# Mutating a nanobody against a SymE-like toxin domain

A surface that mixes carboxylates with exposed hydrophobic groups poses a chemical problem: a binder must cover the nonpolar parts without taking water from the charges and leaving them unpaired. The target here, a toxin SymE-like domain-containing protein from Enterobacterales, presented such a site. All structures and binding effects below were computed rather than measured, and could be mistaken.

Target sequence: MSLHYAFQHGDLPELTLTGNELAQAGFTAEALFRIGLYRNGLMLTRLDEDTDIAALLNELDGSETEGADWVGDNGELTLAGDWLTQSGLLGQSLSIEVLLGKITIQAERGNMLA

Starting nanobody: EVQLVESGGGLVQPGGSLTLSCAASGFTVSSYFMAWYRQAPGKKRELVAYITRSGKPNYMKSVKGRFTISRDNAKNSVYLQMNSLRAEDTAVYYCAALESGFRPGYWGQGTLVTVSS

Predicted structure:
Amino acid sequence: MSLHYAFQHGDLPELTLTGNELAQAGFTAEALFRIGLYRNGLMLTRLDEDTDIAALLNELDGSETEGADWVGDNGELTLAGDWLTQSGLLGQSLSIEVLLGKITIQAERGNMLA
Amino acid sequence: EVQLVESGGGLVQPGGSLTLSCAASGFTVSSYFMAWYRQAPGKKRELVAYITRSGKPNYMKSVKGRFTISRDNAKNSVYLQMNSLRAEDTAVYYCAALESGFRPGYWGQGTLVTVSS
């Protein structure tokens, strides 16, 4: 496990990622990223300055399977909302793969919801 | 009570300039990504520009180089300087405060910009 993660309870479920590997992968403070709901997991893709971000955000308006967010000022990455519940990740041991500009989050192999 | 009040809209000739202002009350503008949206008649409201909490701007491609978003924390206000205006910039312009997930949490009432000969 190269990143630390924590689930938190509130009005909405939250998943927070921390660790120096975020910045090393390009997920630095206020960096923008796309969120994809992937079969039994999430995929985060760092957006670069060449991306027409306003056009992308206008396209994502109303989508239930894709979104966007930004990395916090302190370098932490927090994901929240009901779509996190639909991901199958809550309460699971997570497998997190970090590549340059991309983070994939899945429940570990063999973990099935009861 | 939270309010966002836009002003500065009006009629302007193509190639002209306008400055839109957005005065906020009930919250601190530097705590949010602040944005300008616009809605032309018969079209979907669209994001035009935003400014991050640290002050970094971003623009839709069609306005980049012509529009400038800025923030004055002391006046708790956000601005959109619009230069080289074109007919397609005609729209009602809205100020918004963005929450997590790029969701607009607060909106203003809008100010009309008309670009016409």

The target's acidic groups included E30, E49, D61, D69 and D73, and its nonpolar surface included L32, A68 and W70 on strands and I53, A54 and L57 on a helix. Mutations always refer to the binder. Each candidate was built from, and compared with, the baseline, meaning the best design up to that point.

## T52→R

Binder T52, in CDR2, hydrogen-bonded to target E30. The T52→R variant's predicted binding was on par with the baseline's. Arginine formed a salt bridge with E30 and lay against target W70, but the cost of immobilizing a long side chain may have offset this. Threonine stayed.

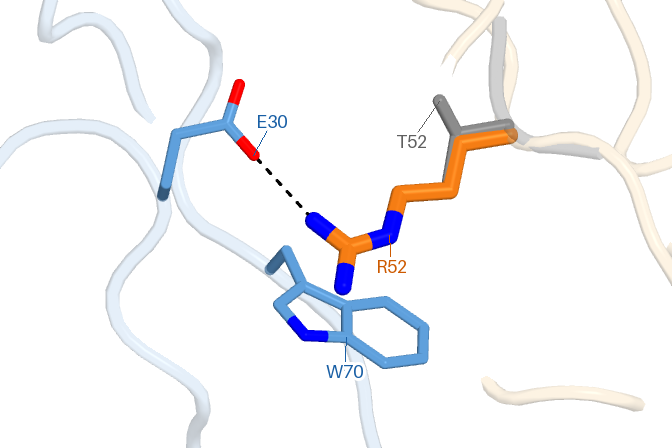
T52→R near target E30 and W70, with the old binder overlaid on the new pose; the old side chain is gray, the new one orange and target residues blue. The close-ups each come from a single predicted structure, whose polar contacts are dashed; only those that persist from model to model count as bonds in the text.

## F102→N

Binder F102, in CDR3, nestled among target L32, L57, A68, D69 and W70. As a result of F102→N, predicted affinity decreased. Asparagine offered only a hydrogen bond to the target L60 backbone, and binder G101 lost its backbone bond to D69. A small amide apparently could not replace the ring's packing.

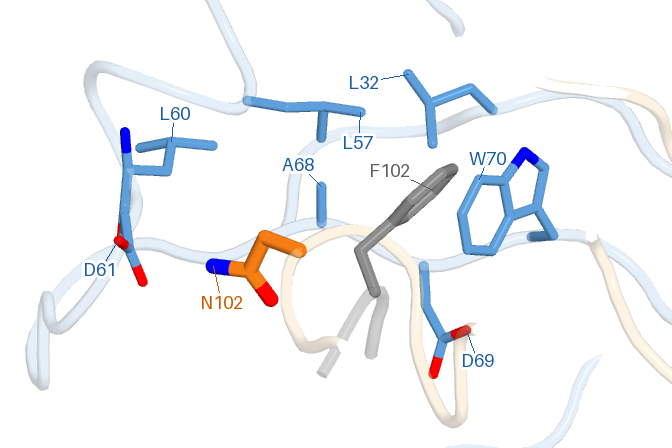
F102→N among target L32, L57, L60 and W70.

## F102→R

The same phenylalanine, seated by target L32, L57 and W70, was exchanged for a cation. Where F102→R was made, modelled affinity slipped. Arginine found no lasting partner, suggesting that the surrounding acidity did not make this nonpolar patch hospitable to charge.

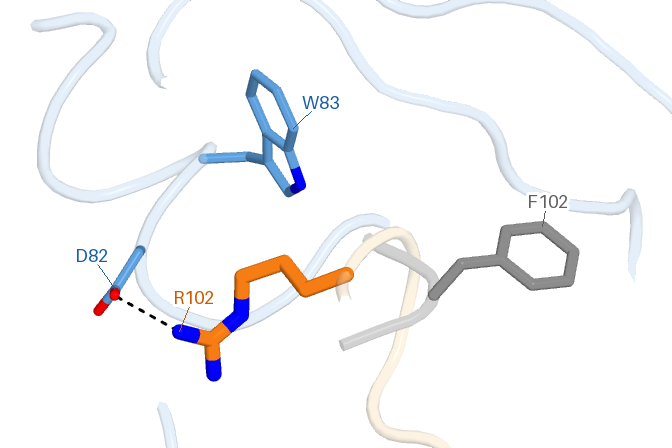
F102→R with target D82 and W83, the old binder overlaid on the new pose.

## F33→I/K56→Q/S100→R

Binder F33 (CDR1) rested on target W70, binder K56 (CDR2) grazed target E30, and binder S100 (CDR3) hydrogen-bonded to target D69. This candidate's computed binding roughly matched the baseline's, and it was not kept. Isoleucine still met W70, glutamine had no stable contact, and arginine paired with D69, leaned on W70 and bonded to the target backbone at W70 and T78. Gains and losses may have cancelled.

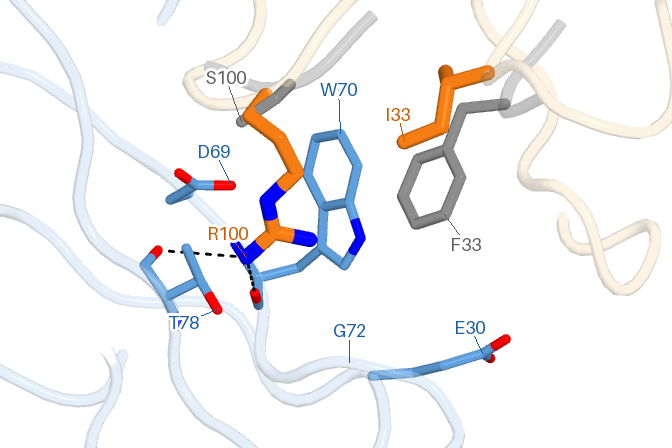
S100→R and F33→I with target E30, D69, W70 and T78.

## Y50→K

Binder Y50, in CDR2, packed against I53 on the target helix. As a result of Y50→K, predicted affinity decreased sharply. The complex could not be modelled reliably, so the new contacts were unknown; plausibly, a charged amine was a poor substitute for a ring beside isoleucine.

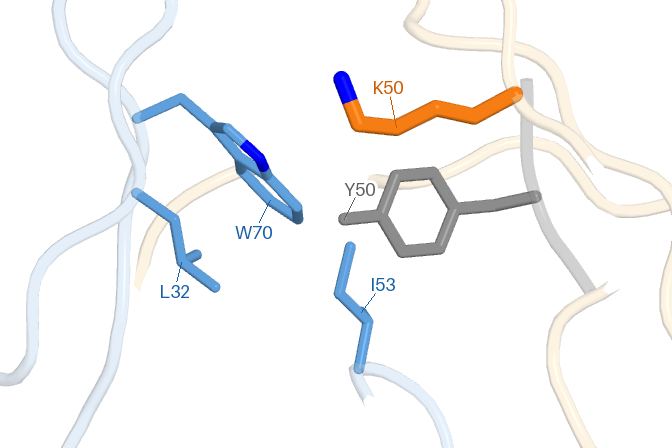
Y50→K with target L32, I53 and W70.

## S100→N

The hydroxyl-bearing binder S100 hydrogen-bonded to target D69. Where S100→N was made, predicted affinity climbed, and this candidate became the baseline. Asparagine packed against D69 instead. Its larger amide may have fitted the surface better, although the contacts alone did not explain the gain.

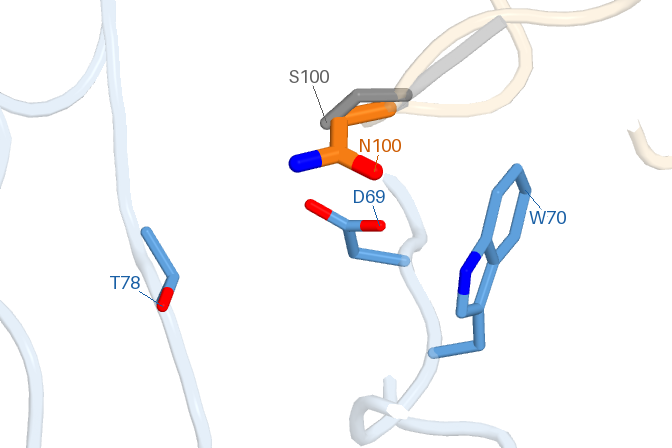
S100→N beside target D69, W70 and T78.

## E99→L/G101→S/F102→V

In the binder's CDR3, E99 brushed target W70, the G101 backbone bonded to target D69, and F102 covered the hydrophobic patch. This variant's predicted binding was far weaker than the baseline's. No trustworthy pose emerged. Losing the ring or glycine's backbone freedom could have mattered, but the effects were inseparable.

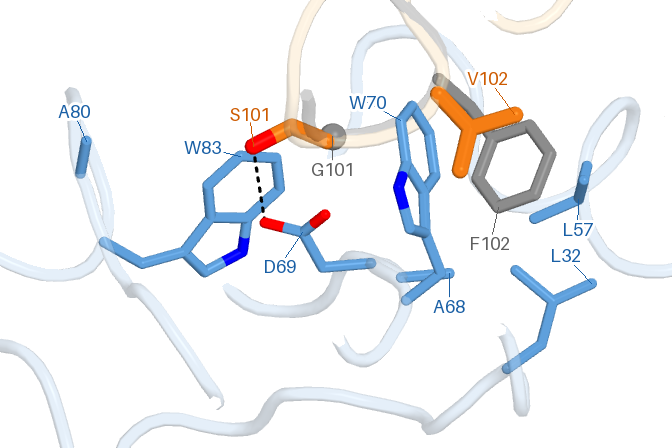
F102→V and G101→S with target L32, L57, D69 and W70.

## R53→S/N100→P/F102→Y

Binder R53, in CDR2, formed a salt bridge with target D73, while binder N100 lay against target D69 and binder F102 occupied its patch. With these mutations, computed affinity decreased. Serine hydrogen-bonded to D73, proline scarcely reached D69, and tyrosine kept the ring's contacts except target L32. Any of these thinner interactions might have contributed.

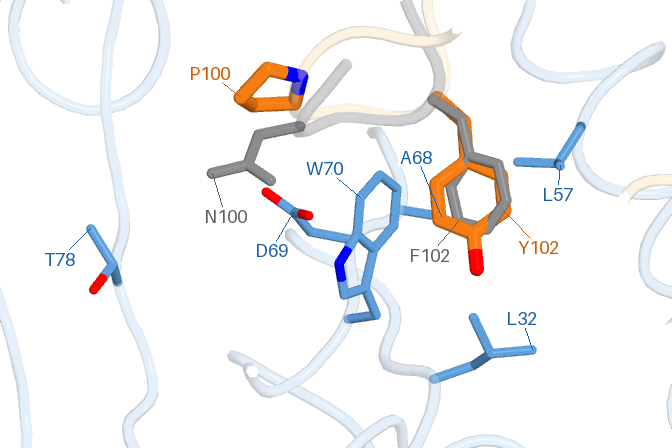
F102→Y and N100→P with target L32, L57, D69 and W70.

## R53→N/K56→R/N100→S

Binder R53 and K56 paired with target D73 and E49, respectively, and binder N100 touched target D69. Where all three were mutated, predicted affinity was preserved, and the baseline stood. Binder N53 hydrogen-bonded to target D73 and E30, R56 lacked a steady partner, and S100 regained its bond to D69. Since this reversed an earlier gain, the CDR2 changes may have compensated.

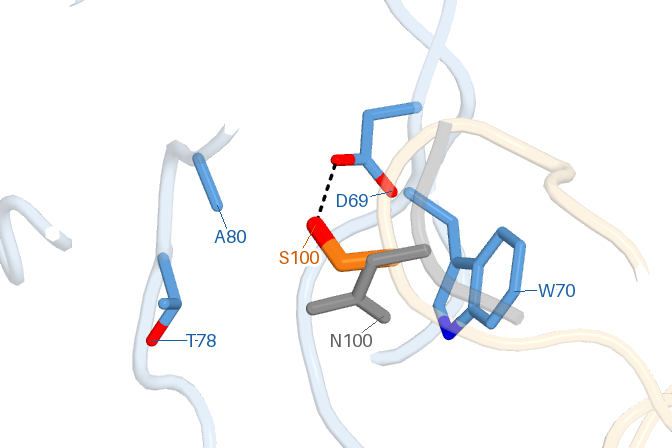
N100→S near target D69, W70, T78 and A80.

## R53→K

Binder R53 still held its salt bridge to target D73. The R53→K variant's predicted binding was stronger than the baseline's, and lysine was carried forward alongside N100. It kept the bridge and added a backbone hydrogen bond to target E30.

Elsewhere, binder K44 paired with target D61 and binder N58 bonded to the target E49 backbone, while framework L47 let go of target L57 and N58. The smaller cationic group perhaps let the interface settle more favorably.

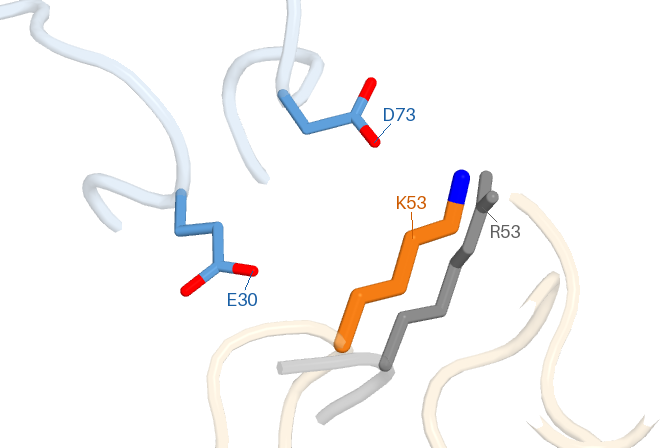
R53→K with target E30 and D73.

## F33→V/S54→H/G101→Y

Binder F33 packed against target E30 and W70, binder S54 (CDR2) hydrogen-bonded to E30 through backbone and side chain, and binder G101 bonded to target D69. As a result of these mutations, expected affinity fell steeply. Valine reached only W70, histidine touched E30 and target D73 but lost the backbone bond, and tyrosine merely skimmed D69. Binder N58 also released target T51 and I53. Bulkier residues may have disturbed the loops' close approach.

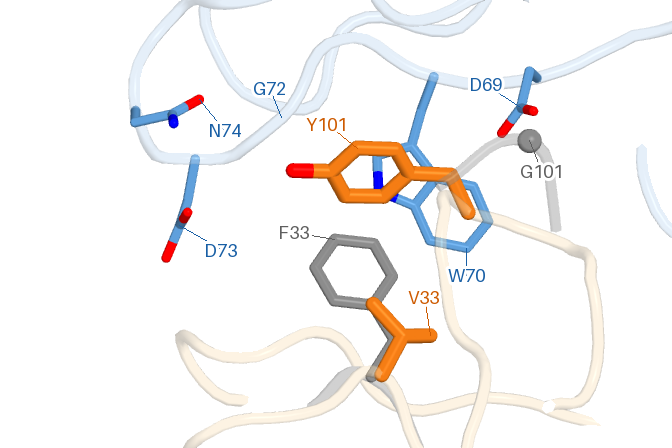
G101→Y and F33→V with target D69, W70 and D73, the old binder overlaid on the new pose.

## F33→R/E99→Q/N100→R

Binder F33 lay on target E30 and W70, binder E99 grazed W70, and binder N100 met target D69. Where these were replaced, modelled affinity dropped a long way. Binder R33 retained W70, Q99 had no persistent contact, and R100 rested on target A80 instead of D69. Binder K53 lost both E30 and D73 on the target. Extra positive charge apparently helped little when it formed no salt bridges.

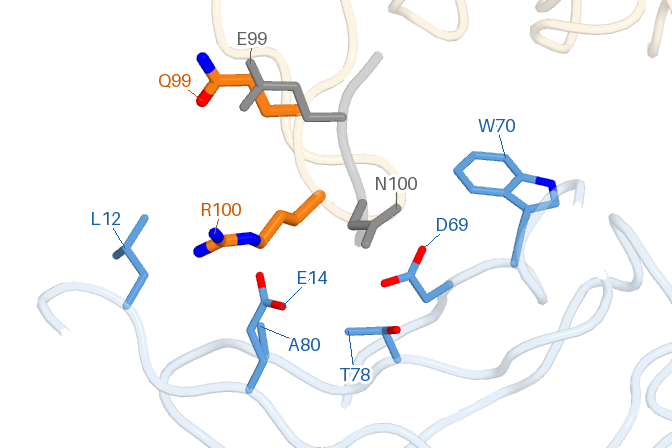
N100→R and E99→Q with target D69, W70, T78 and A80.

## F102→K

Binder F102 now contacted target I53 as well as L32, L57, A68, D69 and W70. Predicted binding of the F102→K variant was far weaker than the baseline's. The nanobody shifted, with lysine reaching target E76 and T78, and binder K44 and K56 lost their salt bridges. The new ion pairs seemingly could not repay the abandoned hydrophobic packing.

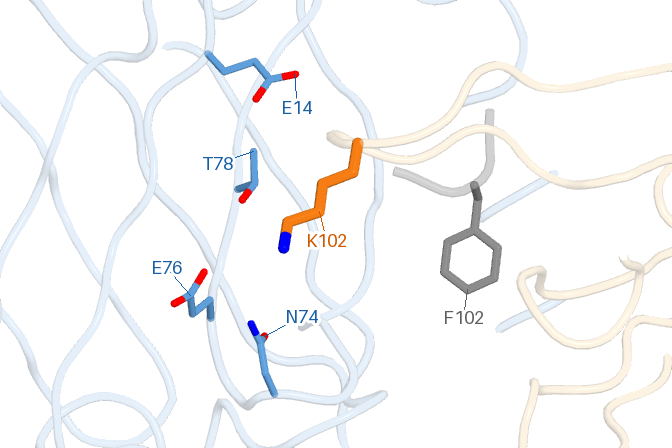
F102→K with target E76 and T78, the old binder overlaid on the new pose.

## F102→Y

This mutation added only a hydroxyl to the binder ring that spanned the target's helix and strands. As a result of F102→Y, predicted affinity decreased greatly. Tyrosine kept most contacts but lost target I53, while binder K44 lost its salt bridge and binder K53 and N58 lost hydrogen bonds. The patch may have been unable to accommodate a polar tip without disturbing the wider interface.

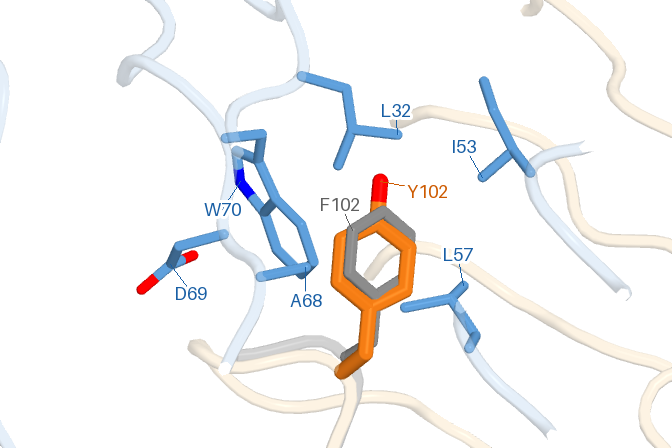
F102→Y among target L32, I53, L57 and W70.

## F33→W/T52→S/P57→T

Binder F33 covered target E30 and W70, binder T52 both touched and hydrogen-bonded to E30, and binder P57 (CDR2) had no regular partner. Where these mutations were made, predicted affinity climbed, and all three entered the baseline. Tryptophan extended the packing to target L32, serine kept the E30 hydrogen bond, and threonine remained without a steady contact. The larger ring was a plausible contributor, but no candidate isolated it.

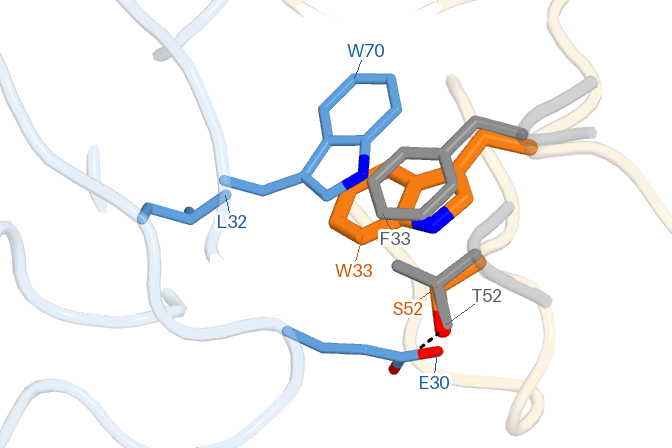
F33→W and T52→S with target E30, L32 and W70.

## Y50→T

Binder Y50 still leaned on target I53. The Y50→T variant's computed binding was weaker than the baseline's. Threonine made no sustained contact, binder L47 also left I53, and binder N58 lost its bonds to the target E49 and T51 backbone. Together with the lysine result, this suggested that the ring helped seat the binder against the helix.

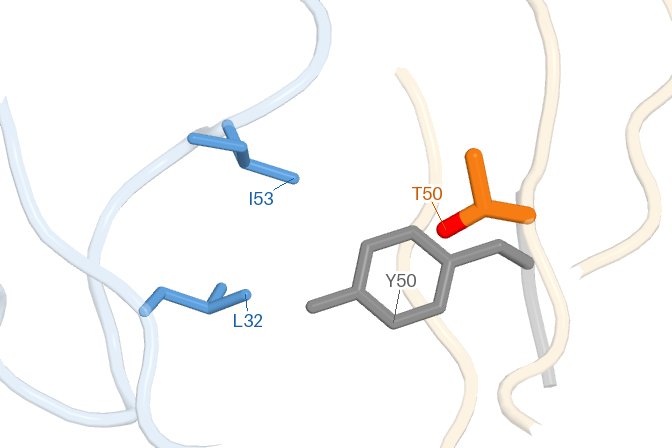
Y50→T near target L32 and I53.

## N100→W

In this baseline, binder N100 packed against target D69 and W70, hydrogen-bonding to the former and to the latter's backbone. As a result of N100→W, predicted affinity decreased sharply. The pose changed, with tryptophan lying against target I35, L37, T65, E66, G67 and W83, while binder L47 and N58 left target I53. The rigid indole probably did not fit the original niche, and its new contacts did not compensate.

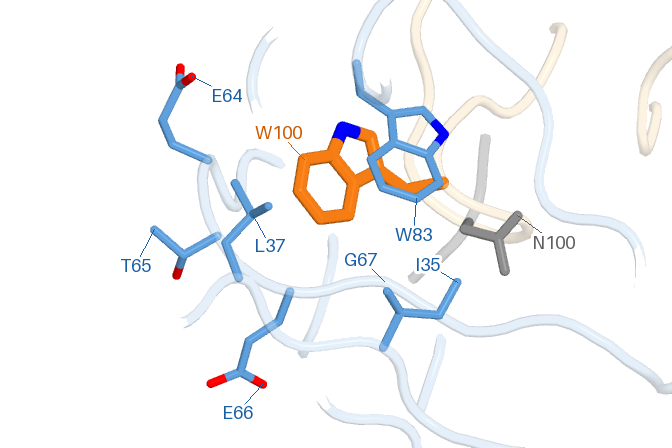
N100→W with target I35, L37, E66 and W83, the old binder overlaid on the new pose.

## The resulting design and the site's preferences

The best design combined F33→W/T52→S/R53→K/P57→T/S100→N. Its predicted binding was far stronger than the starting nanobody's, and its interface was modelled with confidence.

Final sequence: EVQLVESGGGLVQPGGSLTLSCAASGFTVSSYWMAWYRQAPGKKRELVAYISKSGKTNYMKSVKGRFTISRDNAKNSVYLQMNSLRAEDTAVYYCAALENGFRPGYWGQGTLVTVSS

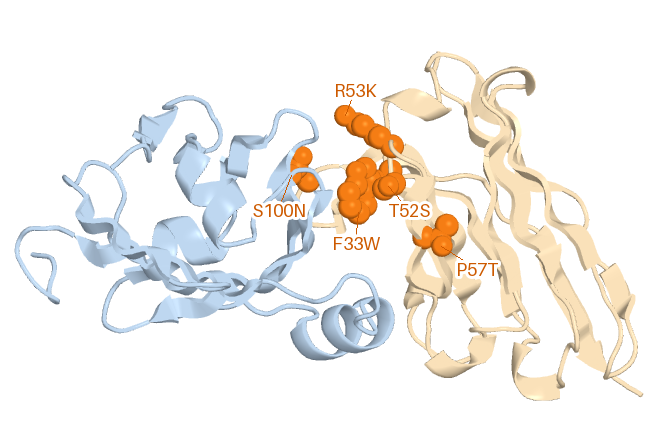
The final complex, with the target pale blue, the binder pale orange and side chains that differ from the start as orange spheres.

The predictions favored an aromatic core on the binder: phenylalanine at 102 across target L32, I53, L57 and W70, and tyrosine at 50 against target I53, supported by framework L47. Tryptophan at 33 extended that core, though it was tested only in combination.

Around it, they favored well-placed polar groups. Binder S52 and S54 supplied small hydroxyls to target E30, binder N100 and the G101 backbone engaged target D69, and binder N58 bonded to the target backbone. Binder lysines 44, 53 and 56 paired with target D61, D73 and E49, respectively.

The models argued against polar or charged replacements at binder position 102, even tyrosine, against removing the ring at 50, and against tryptophan at 100. Despite the site's acidity, simply adding positive charge brought no predicted gain.